# Mutating an antibody Fv against an archaeal SUI1 homolog

The target was the archaeal protein translation factor SUI1 homolog: MAEDLTCSVCGLPKELCLCEDVKREQTTVTIRTEKRTYGKLVTIVEGVSADMLKQVASELKKACATGGAVKNGTIELQGDNVRKLNTILPKKGFTVSQ

The starting Fv, heavy (H:) and light (L:) chains each numbered sequentially: VH: EVQLQQSGPELVKPGASVKMSCKASGYTFTIYNMHWVKQKPGQGLEWIGYINPESGRTKYNEKFKGKATLTSDKSSSTAYMELSSLTSEDSAVYYCARGNVLDYWGQGTLVTVSA VL: DIVMTQSPATLSVTPGDRVSLSCRASQSVDYRVHWYRQKSHESPRLLIKYAFILESGIPSRFSGSGSGSDFTLSINSVEPEDVGVYYCQNSIYLPLTFGSGTKLEIK

Predicted structure:
């Protein structure tokens, strides 16, 4: 099979692969805030696997209409986004640890 | 055909520990979290916790912290649960179940704590 | 913790009856509710996932509906093999929580 046309995890053609959906379903995230310099708040999302961090960070920045970055294996978003993320993350397929 | 094969029944004394196993087959073990669920005779279902077999990350129901310890072994596709400091309240059937949806369940391991 | 409240506790029916089992969450769980049947001396079996998606191999007489906090499992024509305890379960937030169950029995 051609390397770019098959999923390396399940072996199915990438067009039929549901591994991304299953990965999100199995991902349990924790949301917290942290105070930074000059009293700024950041929201930290933990629990997203390394291979999804960049994609999920982009989605959350867009959904929360805020800036952010991947840092130390976590997703950081500017501001206090806890209430938004408690709604957004389940809709994106994740389970939230309370 | 996904299968979760659990270890056999255990009869143990109060104060002892027991470690049970759940061997997975028919799927890639590391993709799905493995959950553990308690059911006392004639009663409902109580979630204990899960382990992520890829990372080893665990989360526990607060009620079971200090009671249950979850581990797994990627090379044998086996998840384990150890129960410590057993009392009669720990007498139950314990299930492993695959994934956050719990789509496949083991047959259960009966633990009987007898003085 | 999300409390899942099931009703009725016991439902006694005649084969061929249409039945509905209720599950109510103490707060919104979106569509993240799953239904299981546990027959006597067996492990639970997933019937319906995400409120309304029938699991593979489950007969089409089973269906689910609802969203948010109110969910229903329906059997449009009960068969004797449907006897057992039915549980709903939240998977949106940890801890995962189950309802107390509805026992379905045949008169």
């Amino acid at each position: 099979m051609a390397e770019d046309l098959t999923c390396s995890v399940c072996g199915l053609p990438k067009e039929l692969c549901l591994c991304e959906d299953v990965k999100r379903e199995q991902t349990t995230v924790t949301i917290r805030t942290e105070k930074r310099t000059y009293g700024k708040l950041v929201t930290i999302v933990e629990g997203v696997s390394a291979d999804m961090l960049k994609q999920v960070a982009s989605e959350l920045k867009k959904a929360c209409a805020t800036g952010g970055a991947v840092k130390n294996g976590t997703i950081e978003l500017q501001g206090d986004n806890v209430r938004k993320l408690n709604t957004i993350l389940p809709k994106k397929g994740f389970t939230v640890s309370q | 055909e996904v299968q979760l094969q659990q270890s056999g029944p255990e009869l143990v004394k109060p104060g002892a520990s027991v470690k049970m196993s759940c061997k997975a087959s028919g799927y890639t073990f590391t993709i799905y979290n493995m959950h553990w669920v308690k059911q006392k005779p004639g009663q409902g279902l109580e979630w204990i916790g899960y382990i992520n077999p890829e990372s080893g990350r665990t989360k526990y129901n607060e009620k079971f912290k200090g009671k249950a310890t979850l581990t797994s072994d990627k090379s044998s596709s086996t998840a384990y649960m150890e129960l410590s400091s057993l009392t009669s309240e720990d007498s139950a059937v314990y299930y492993c179940a695959r994934g956050n949806v719990l789509d496949y369940w083991g047959q259960g391991t009966l633990v009987t704590v007898s003085a | 913790d999300i409390v899942m409240t099931q009703s009725p506790a016991t439902l006694s029916v005649t084969p061929g009856d249409r039945v509905s089992l209720s599950c109510r969450a103490s707060q919104s769980v979106d569509y993240r509710v799953h239904w299981y049947r546990q027959k006597s001396h067996e492990s639970p079996r997933l019937l319906i996932k995400y409120a309304f998606i029938l699991e593979s191999g489950i007969p089409s007489r089973f269906s689910g509906s609802g969203s948010g906090s109110d969910f229903t499992l329906s059997i449009n024509s009960v068969e004797p093999e449907d006897v057992g305890v039915y549980y709903c379960q939240n998977s949106i937030y940890l801890p995962l929580t189950f309802g107390s169950g509805t026992k379905l029995e045949i008169k």

All structures and binding effects here were computed, not measured.

## L:p.Tyr93Trp

L:Tyr93, in CDR-L3, hydrogen-bonded to the backbone of target Asn86 and rested against Val96 and Gln98. With tryptophan, the predicted interface was worse than that of the starting design, which remained the running best. No reliable pose emerged; the larger double ring may have fitted poorly.

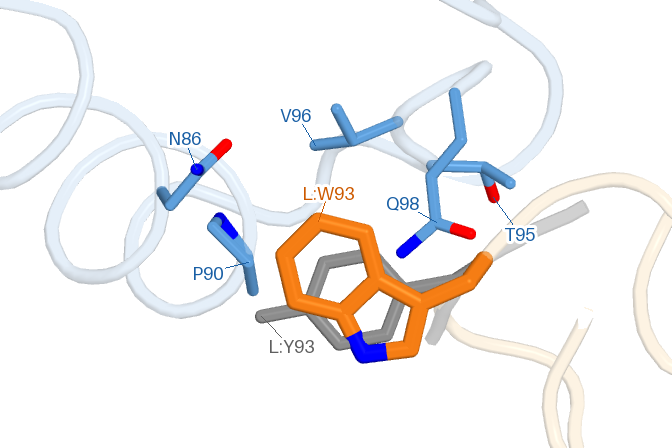
L:p.Tyr93Trp near target Asn86, Val96 and Gln98, with the old side chain gray, the new one orange and target residues blue. These views use one predicted model apiece and draw its polar contacts as dashes; some don't hold up in repeat predictions, and the text doesn't count them.

## L:p.Arg32Met + L:p.Ser91Asp

L:Arg32, in CDR-L1, hydrogen-bonded to target Thr95 and the backbones of Pro90 and Phe94. The backbone of L:Ser91, in CDR-L3, also bonded to Thr95. Predicted binding deteriorated sharply, and the pair was dropped. The pose was uncertain, and neither mutation could be blamed individually.

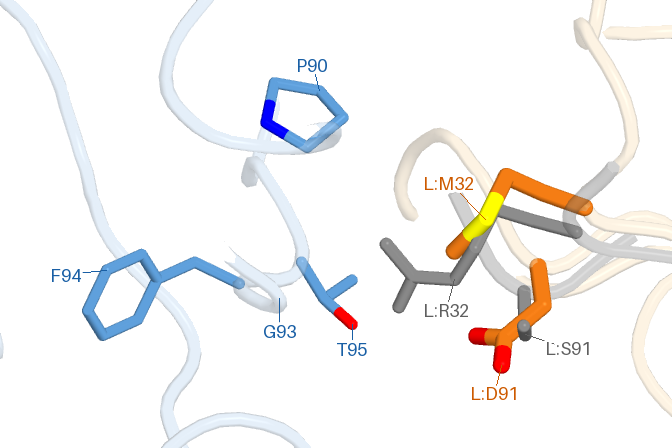
L:p.Arg32Met + L:p.Ser91Asp, overlaid on the earlier pose, near target Pro90, Phe94 and Thr95.

## L:p.Arg32Ile

This variant changed only L:Arg32, the partner of target Pro90, Phe94 and Thr95. Isoleucine was predicted to strongly disfavor complex formation and was not kept. No dependable pose resulted. Its side chain cannot hydrogen-bond, which may have mattered in this particular background.

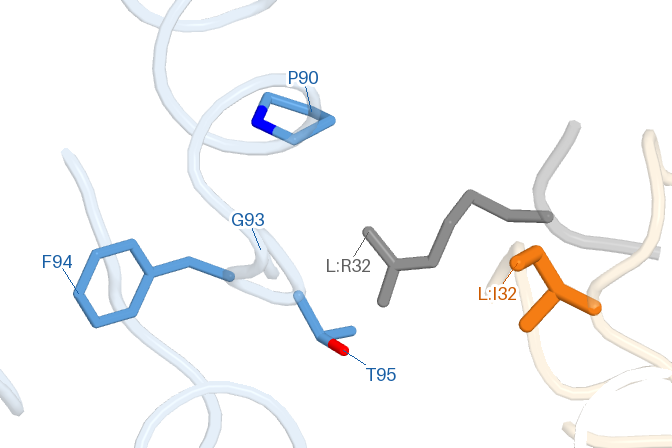
L:p.Arg32Ile near target Pro90, Phe94 and Thr95.

## L:p.Arg32Leu + L:p.Leu94Thr

Alongside L:Arg32 and its hydrogen bonds, this variant changed L:Leu94 in CDR-L3, which lay against target Thr28, Thr95 and Ser97 and paired backbone to backbone with Val96. It was predicted to bind far worse and was discarded. Its placement was unresolved. The shorter threonine might have covered the target's strands less well, but its effect was not isolated.

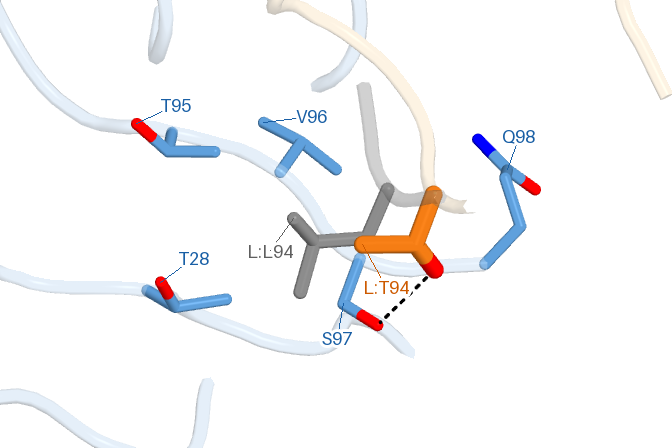
L:p.Leu94Thr near target Thr28, Thr95, Val96 and Ser97.

## H:p.Tyr50Asn + L:p.Tyr93Arg

H:Tyr50, in CDR-H2, leaned on target Thr28, while L:Tyr93 contacted Asn86, Val96 and Gln98. The computed effect was to weaken binding greatly, so both tyrosines stayed. No trustworthy pose was found; losing either ring's flat packing surface could have been responsible.

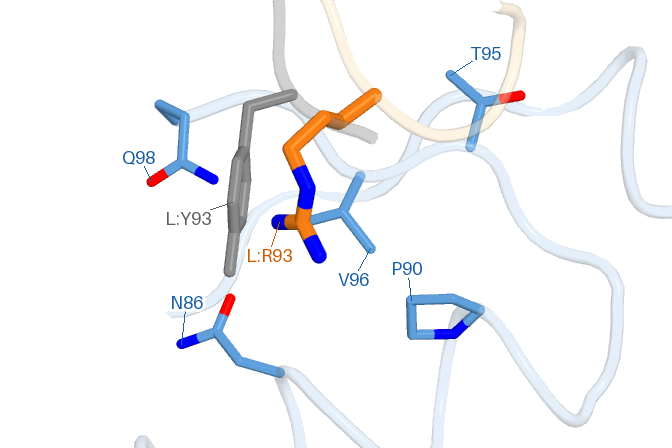
L:p.Tyr93Arg near target Asn86, Val96 and Gln98.

## H:p.Thr28Ser + H:p.Asn33Phe

In CDR-H1, H:Thr28 had no stable target contact, whereas H:Asn33 hydrogen-bonded with target Gln26 through both backbone and side chain. Adding these mutations was expected to make binding much weaker, and they were rejected. The pose was unclear. Position 33 was the likelier cause, since a phenyl ring cannot replace the amide's hydrogen bonding.

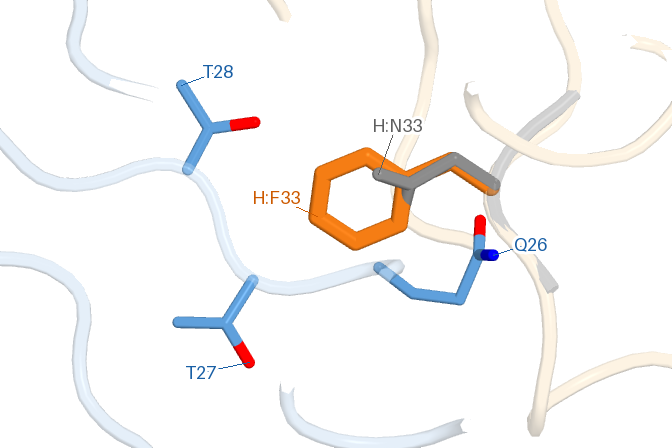
H:p.Asn33Phe, overlaid on the earlier pose, near target Gln26, Thr27 and Thr28.

## L:p.Arg32Asn

Here a short, neutral amide replaced the arginine that reached target Pro90, Phe94 and Thr95. The predicted interface was far worse than that of the running best, which stood. With no firm pose, the cause stayed open, but polarity alone apparently did not suffice here.

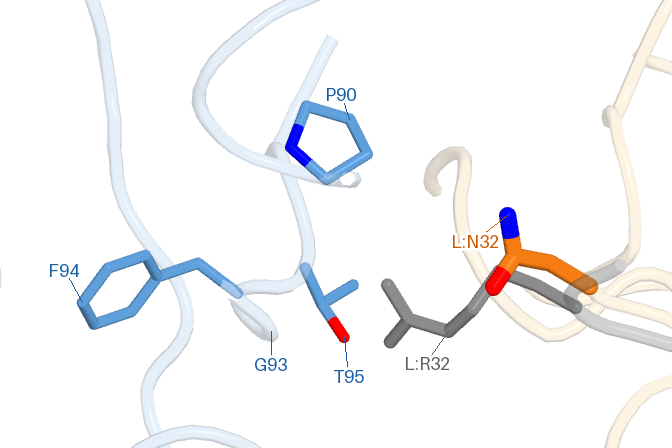
L:p.Arg32Asn, overlaid on the earlier pose, near target Pro90, Phe94 and Thr95.

## L:p.Ser91Trp

L:Ser91 bonded to target Thr95 through its backbone. Modelled binding deteriorated greatly with tryptophan, so serine stayed. The complex could not be placed reliably. A backbone bond can survive substitution in principle, but so bulky a side chain may have displaced the loop.

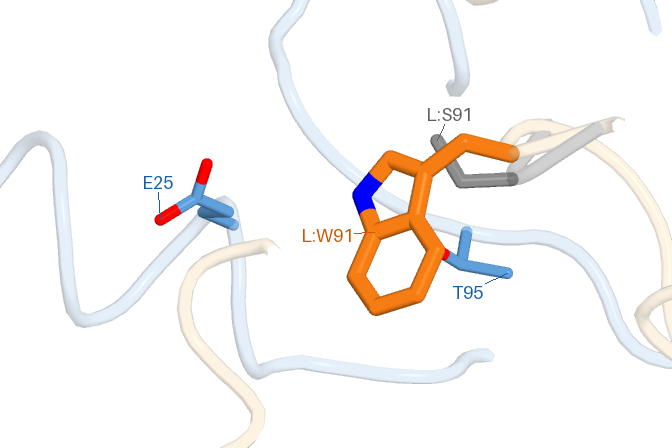
L:p.Ser91Trp, overlaid on the earlier pose, near target Glu25 and Thr95.

## L:p.Tyr93Phe

This mutation removed only the hydroxyl of L:Tyr93, which bonded to the backbone of target Asn86 and packed against Val96 and Gln98. It was predicted to favor complex formation and became the running best, on which the next variants were built.

L:Phe93 lost the hydrogen bond but packed against all three target residues. Given the tryptophan result, the site probably suited a single nonpolar ring. A hydroxyl must shed water on binding, and its bond may not have repaid that cost.

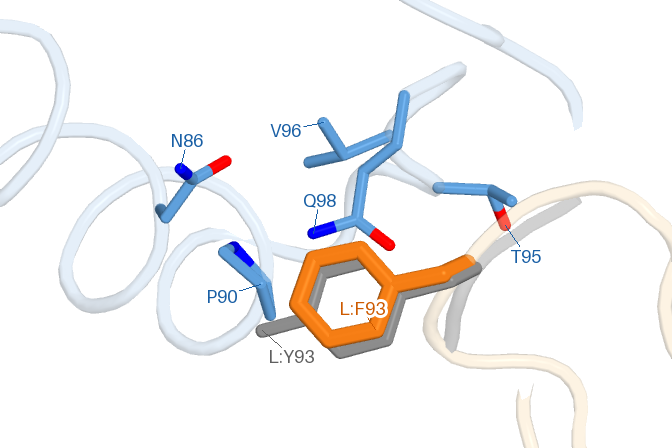
L:p.Tyr93Phe near target Asn86, Val96 and Gln98.

## H:p.Asn33His

This variant changed only H:Asn33, the hydrogen-bonding partner of target Gln26. It was predicted to bind much worse and was set aside. No convincing pose formed. Histidine can hydrogen-bond, so the result suggested that asparagine's size and geometry mattered too.

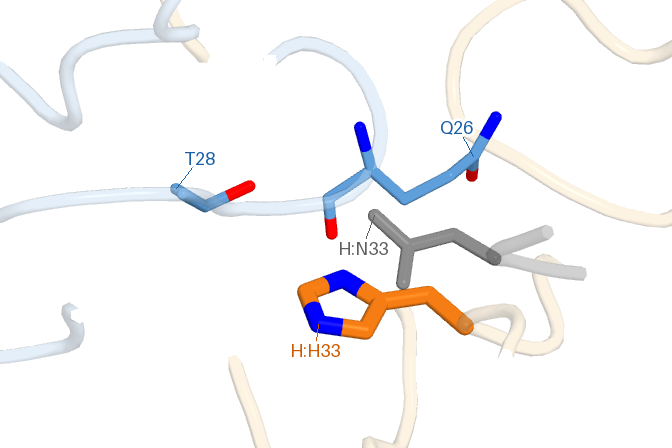
H:p.Asn33His near target Gln26 and Thr28.

## H:p.Tyr32Ala + H:p.Asn33Phe

H:Tyr32, in CDR-H1, lay against Val22 and Gln26 on a target helix, and H:Asn33 bonded to Gln26. The predicted effect was a severe weakening of binding, and neither mutation was retained. The pose was indeterminate. Alanine removed a packing ring, but the loss of asparagine might alone have explained the result.

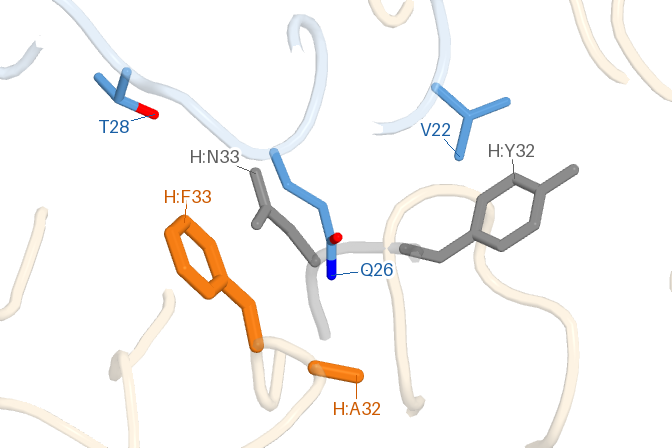
H:p.Tyr32Ala + H:p.Asn33Phe near target Val22, Gln26 and Thr28.

## H:p.Gly99Gln

H:Gly99, in CDR-H3, only grazed target Gln26. Adding glutamine was expected to leave binding about the same, and the running best was unchanged.

H:Gln99 brushed target Val22 and Gln26. H:Ile31 gained a backbone hydrogen bond to Gln26, while H:Lys59 and L:Tyr50 gained packing against target Thr28 and Glu25, respectively. However, H:Asn100 lost its backbone bond and packing with Gln26, and H:Val101 lost its packing with Glu25. Gains and losses plausibly cancelled.

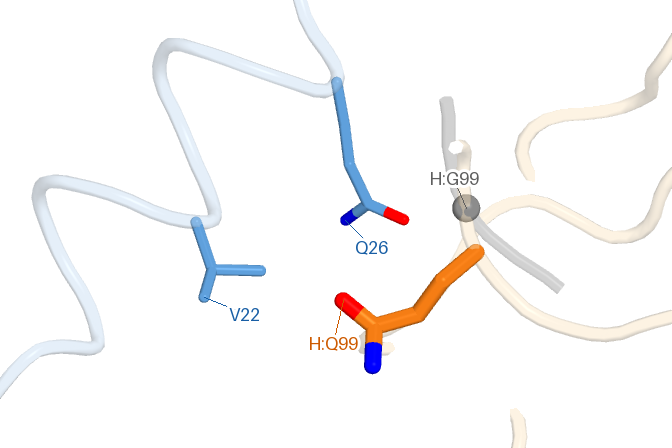
H:p.Gly99Gln near target Val22 and Gln26.

## H:p.Arg57Thr + L:p.Arg32Met

H:Arg57, in CDR-H2, hydrogen-bonded to the backbone of target Thr28, and L:Arg32 bonded to Pro90, Phe94 and Thr95. The predicted interface was better than that of the running best, and both mutations were carried forward alongside L:Phe93.

H:Thr57 made no lasting target contact, and L:Met32 only skimmed Pro90 and Phe94, so these contacts did not explain the gain. Removing positive charge may have helped near target Lys91, although the earlier neutral replacements of L:Arg32 had fared badly. Neither mutation was tested alone, but that arginine was evidently dispensable in this background.

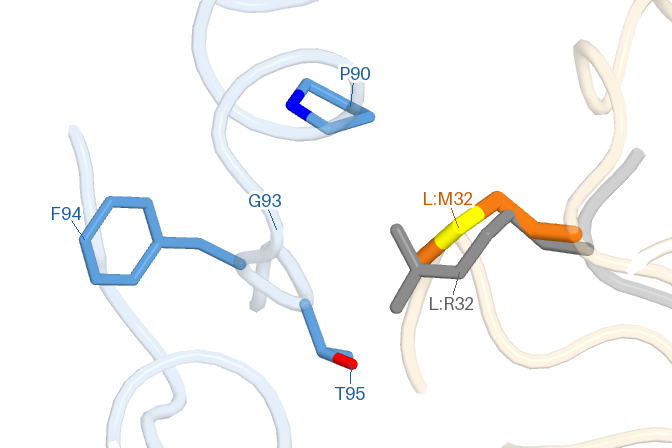
L:p.Arg32Met near target Pro90, Phe94 and Thr95.

## H:p.Tyr32Asp + H:p.Asn33Pro

H:Tyr32 covered target Val22 and Gln26, and H:Asn33 hydrogen-bonded with Gln26. Computed binding deteriorated steeply, and the pair was abandoned. No credible pose remained. Aspartate put a charge where a ring had packed, and proline lacks both the side-chain amide and a backbone NH; either could have disrupted the site.

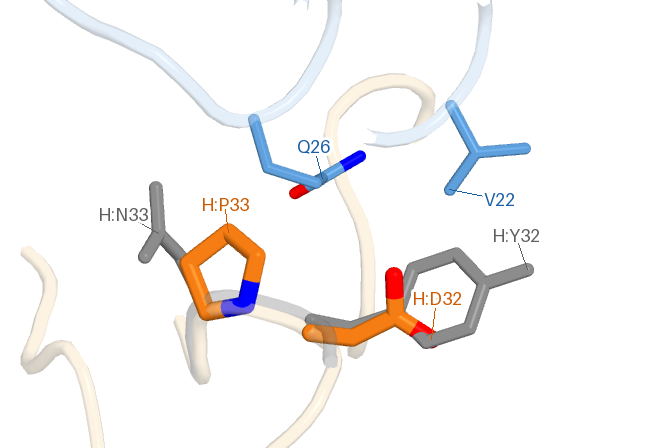
H:p.Tyr32Asp + H:p.Asn33Pro, overlaid on the earlier pose, near target Val22 and Gln26.

## H:p.Ile31Gln + L:p.Leu94Tyr

H:Ile31, in CDR-H1, made only glancing contact with target Val22 and Gln26. L:Leu94 packed against Thr28, Thr95 and Ser97 and shared a backbone bond with Val96. The pair was predicted to strongly disfavor complex formation and was not adopted. The pose was doubtful. Tyrosine may have crowded the backbone pairing, though the two effects could not be separated.

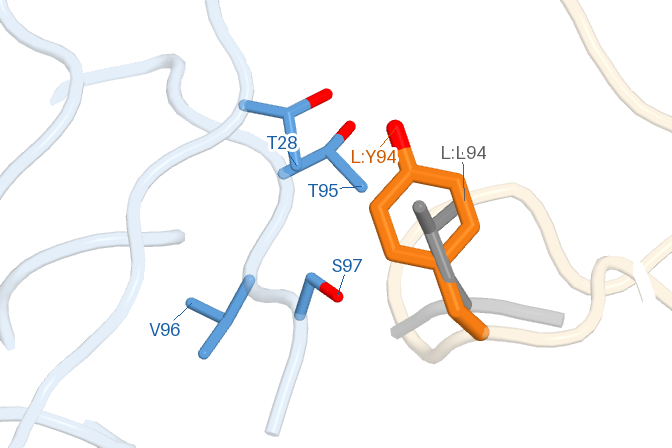
L:p.Leu94Tyr, overlaid on the earlier pose, near target Thr28, Thr95, Val96 and Ser97.

## H:p.Val101Asn

H:Val101, in CDR-H3, sat against target Glu25. The asparagine variant was predicted to bind far worse, so valine stayed.

H:Asn101 hydrogen-bonded to Glu25, but L:Asp30 lost a salt bridge with target Lys91 and L:Ser91 lost its backbone bond to Thr95. The new bond probably came with a shift in the Fv's seating that cost more elsewhere.

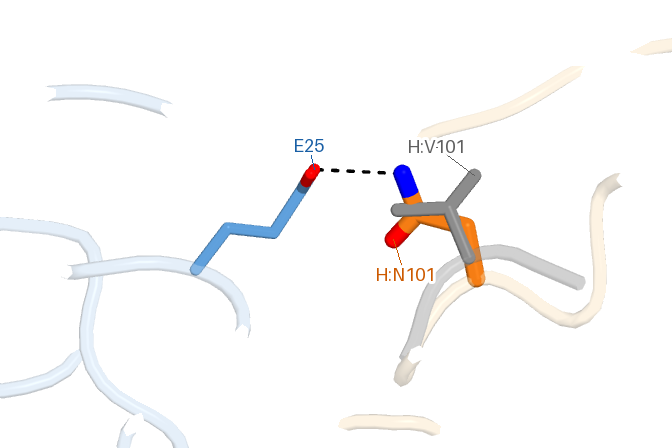
H:p.Val101Asn near target Glu25.

## L:p.Ile92Asp

L:Ile92, in CDR-L3, packed against target Pro90 and paired backbone to backbone with Val96. The modelled effect of aspartate was to weaken binding drastically, and it was rejected. No secure pose was obtained. A carboxylate was probably a poor partner for proline's nonpolar ring.

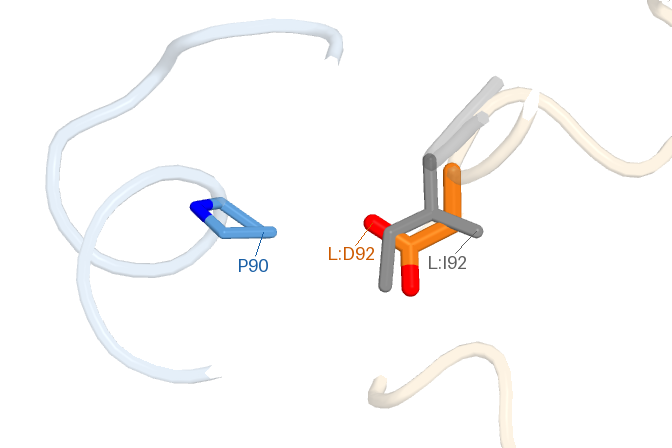
L:p.Ile92Asp, overlaid on the earlier pose, near target Pro90.

## What this target wants from a binder

The best design overall carried H:p.Arg57Thr + L:p.Arg32Met + L:p.Tyr93Phe: VH: EVQLQQSGPELVKPGASVKMSCKASGYTFTIYNMHWVKQKPGQGLEWIGYINPESGTTKYNEKFKGKATLTSDKSSSTAYMELSSLTSEDSAVYYCARGNVLDYWGQGTLVTVSA VL: DIVMTQSPATLSVTPGDRVSLSCRASQSVDYMVHWYRQKSHESPRLLIKYAFILESGIPSRFSGSGSGSDFTLSINSVEPEDVGVYYCQNSIFLPLTFGSGTKLEIK

It was predicted to bind far better than the starting Fv, with moderate confidence in the modelled interface.

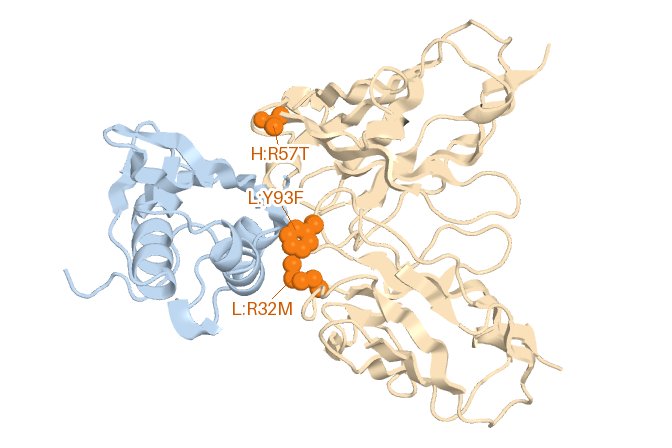
The final complex, with the target pale blue, the binder pale orange and side chains that differ from the start as orange spheres.

Along the target's Thr95–Ser97 strand and the nearby helix, the predictions favored a small L:Ser91, a nonpolar L:Ile92 against Pro90, and the single ring of L:Phe93 against Asn86 and Val96. L:Leu94 was also retained, though it was changed only in pairs. This loop supplied backbone hydrogen bonds to target Thr95 and Val96, while the acidic L:Asp30 paired with Lys91.

At the target's Val22–Gln26 helix, the predictions favored the compact amide of H:Asn33 for Gln26 and the nonpolar H:Val101 against Glu25. The packing of H:Tyr32 and the hydrogen bonds of H:Asn100, L:Tyr50 and H:Tyr50 (the last to target Thr28) completed the interface, but none of these was tested alone.

The predictions argued against tryptophan at L:91 or L:93, charge at L:92, rings at H:33 and a polar amide at H:101. Replacing L:Arg32 was favored only as methionine together with H:Thr57 and L:Phe93. Extra hydrogen bonds were no guarantee: the retained mutations all gave some up, while the one gained at H:101 accompanied a large predicted loss.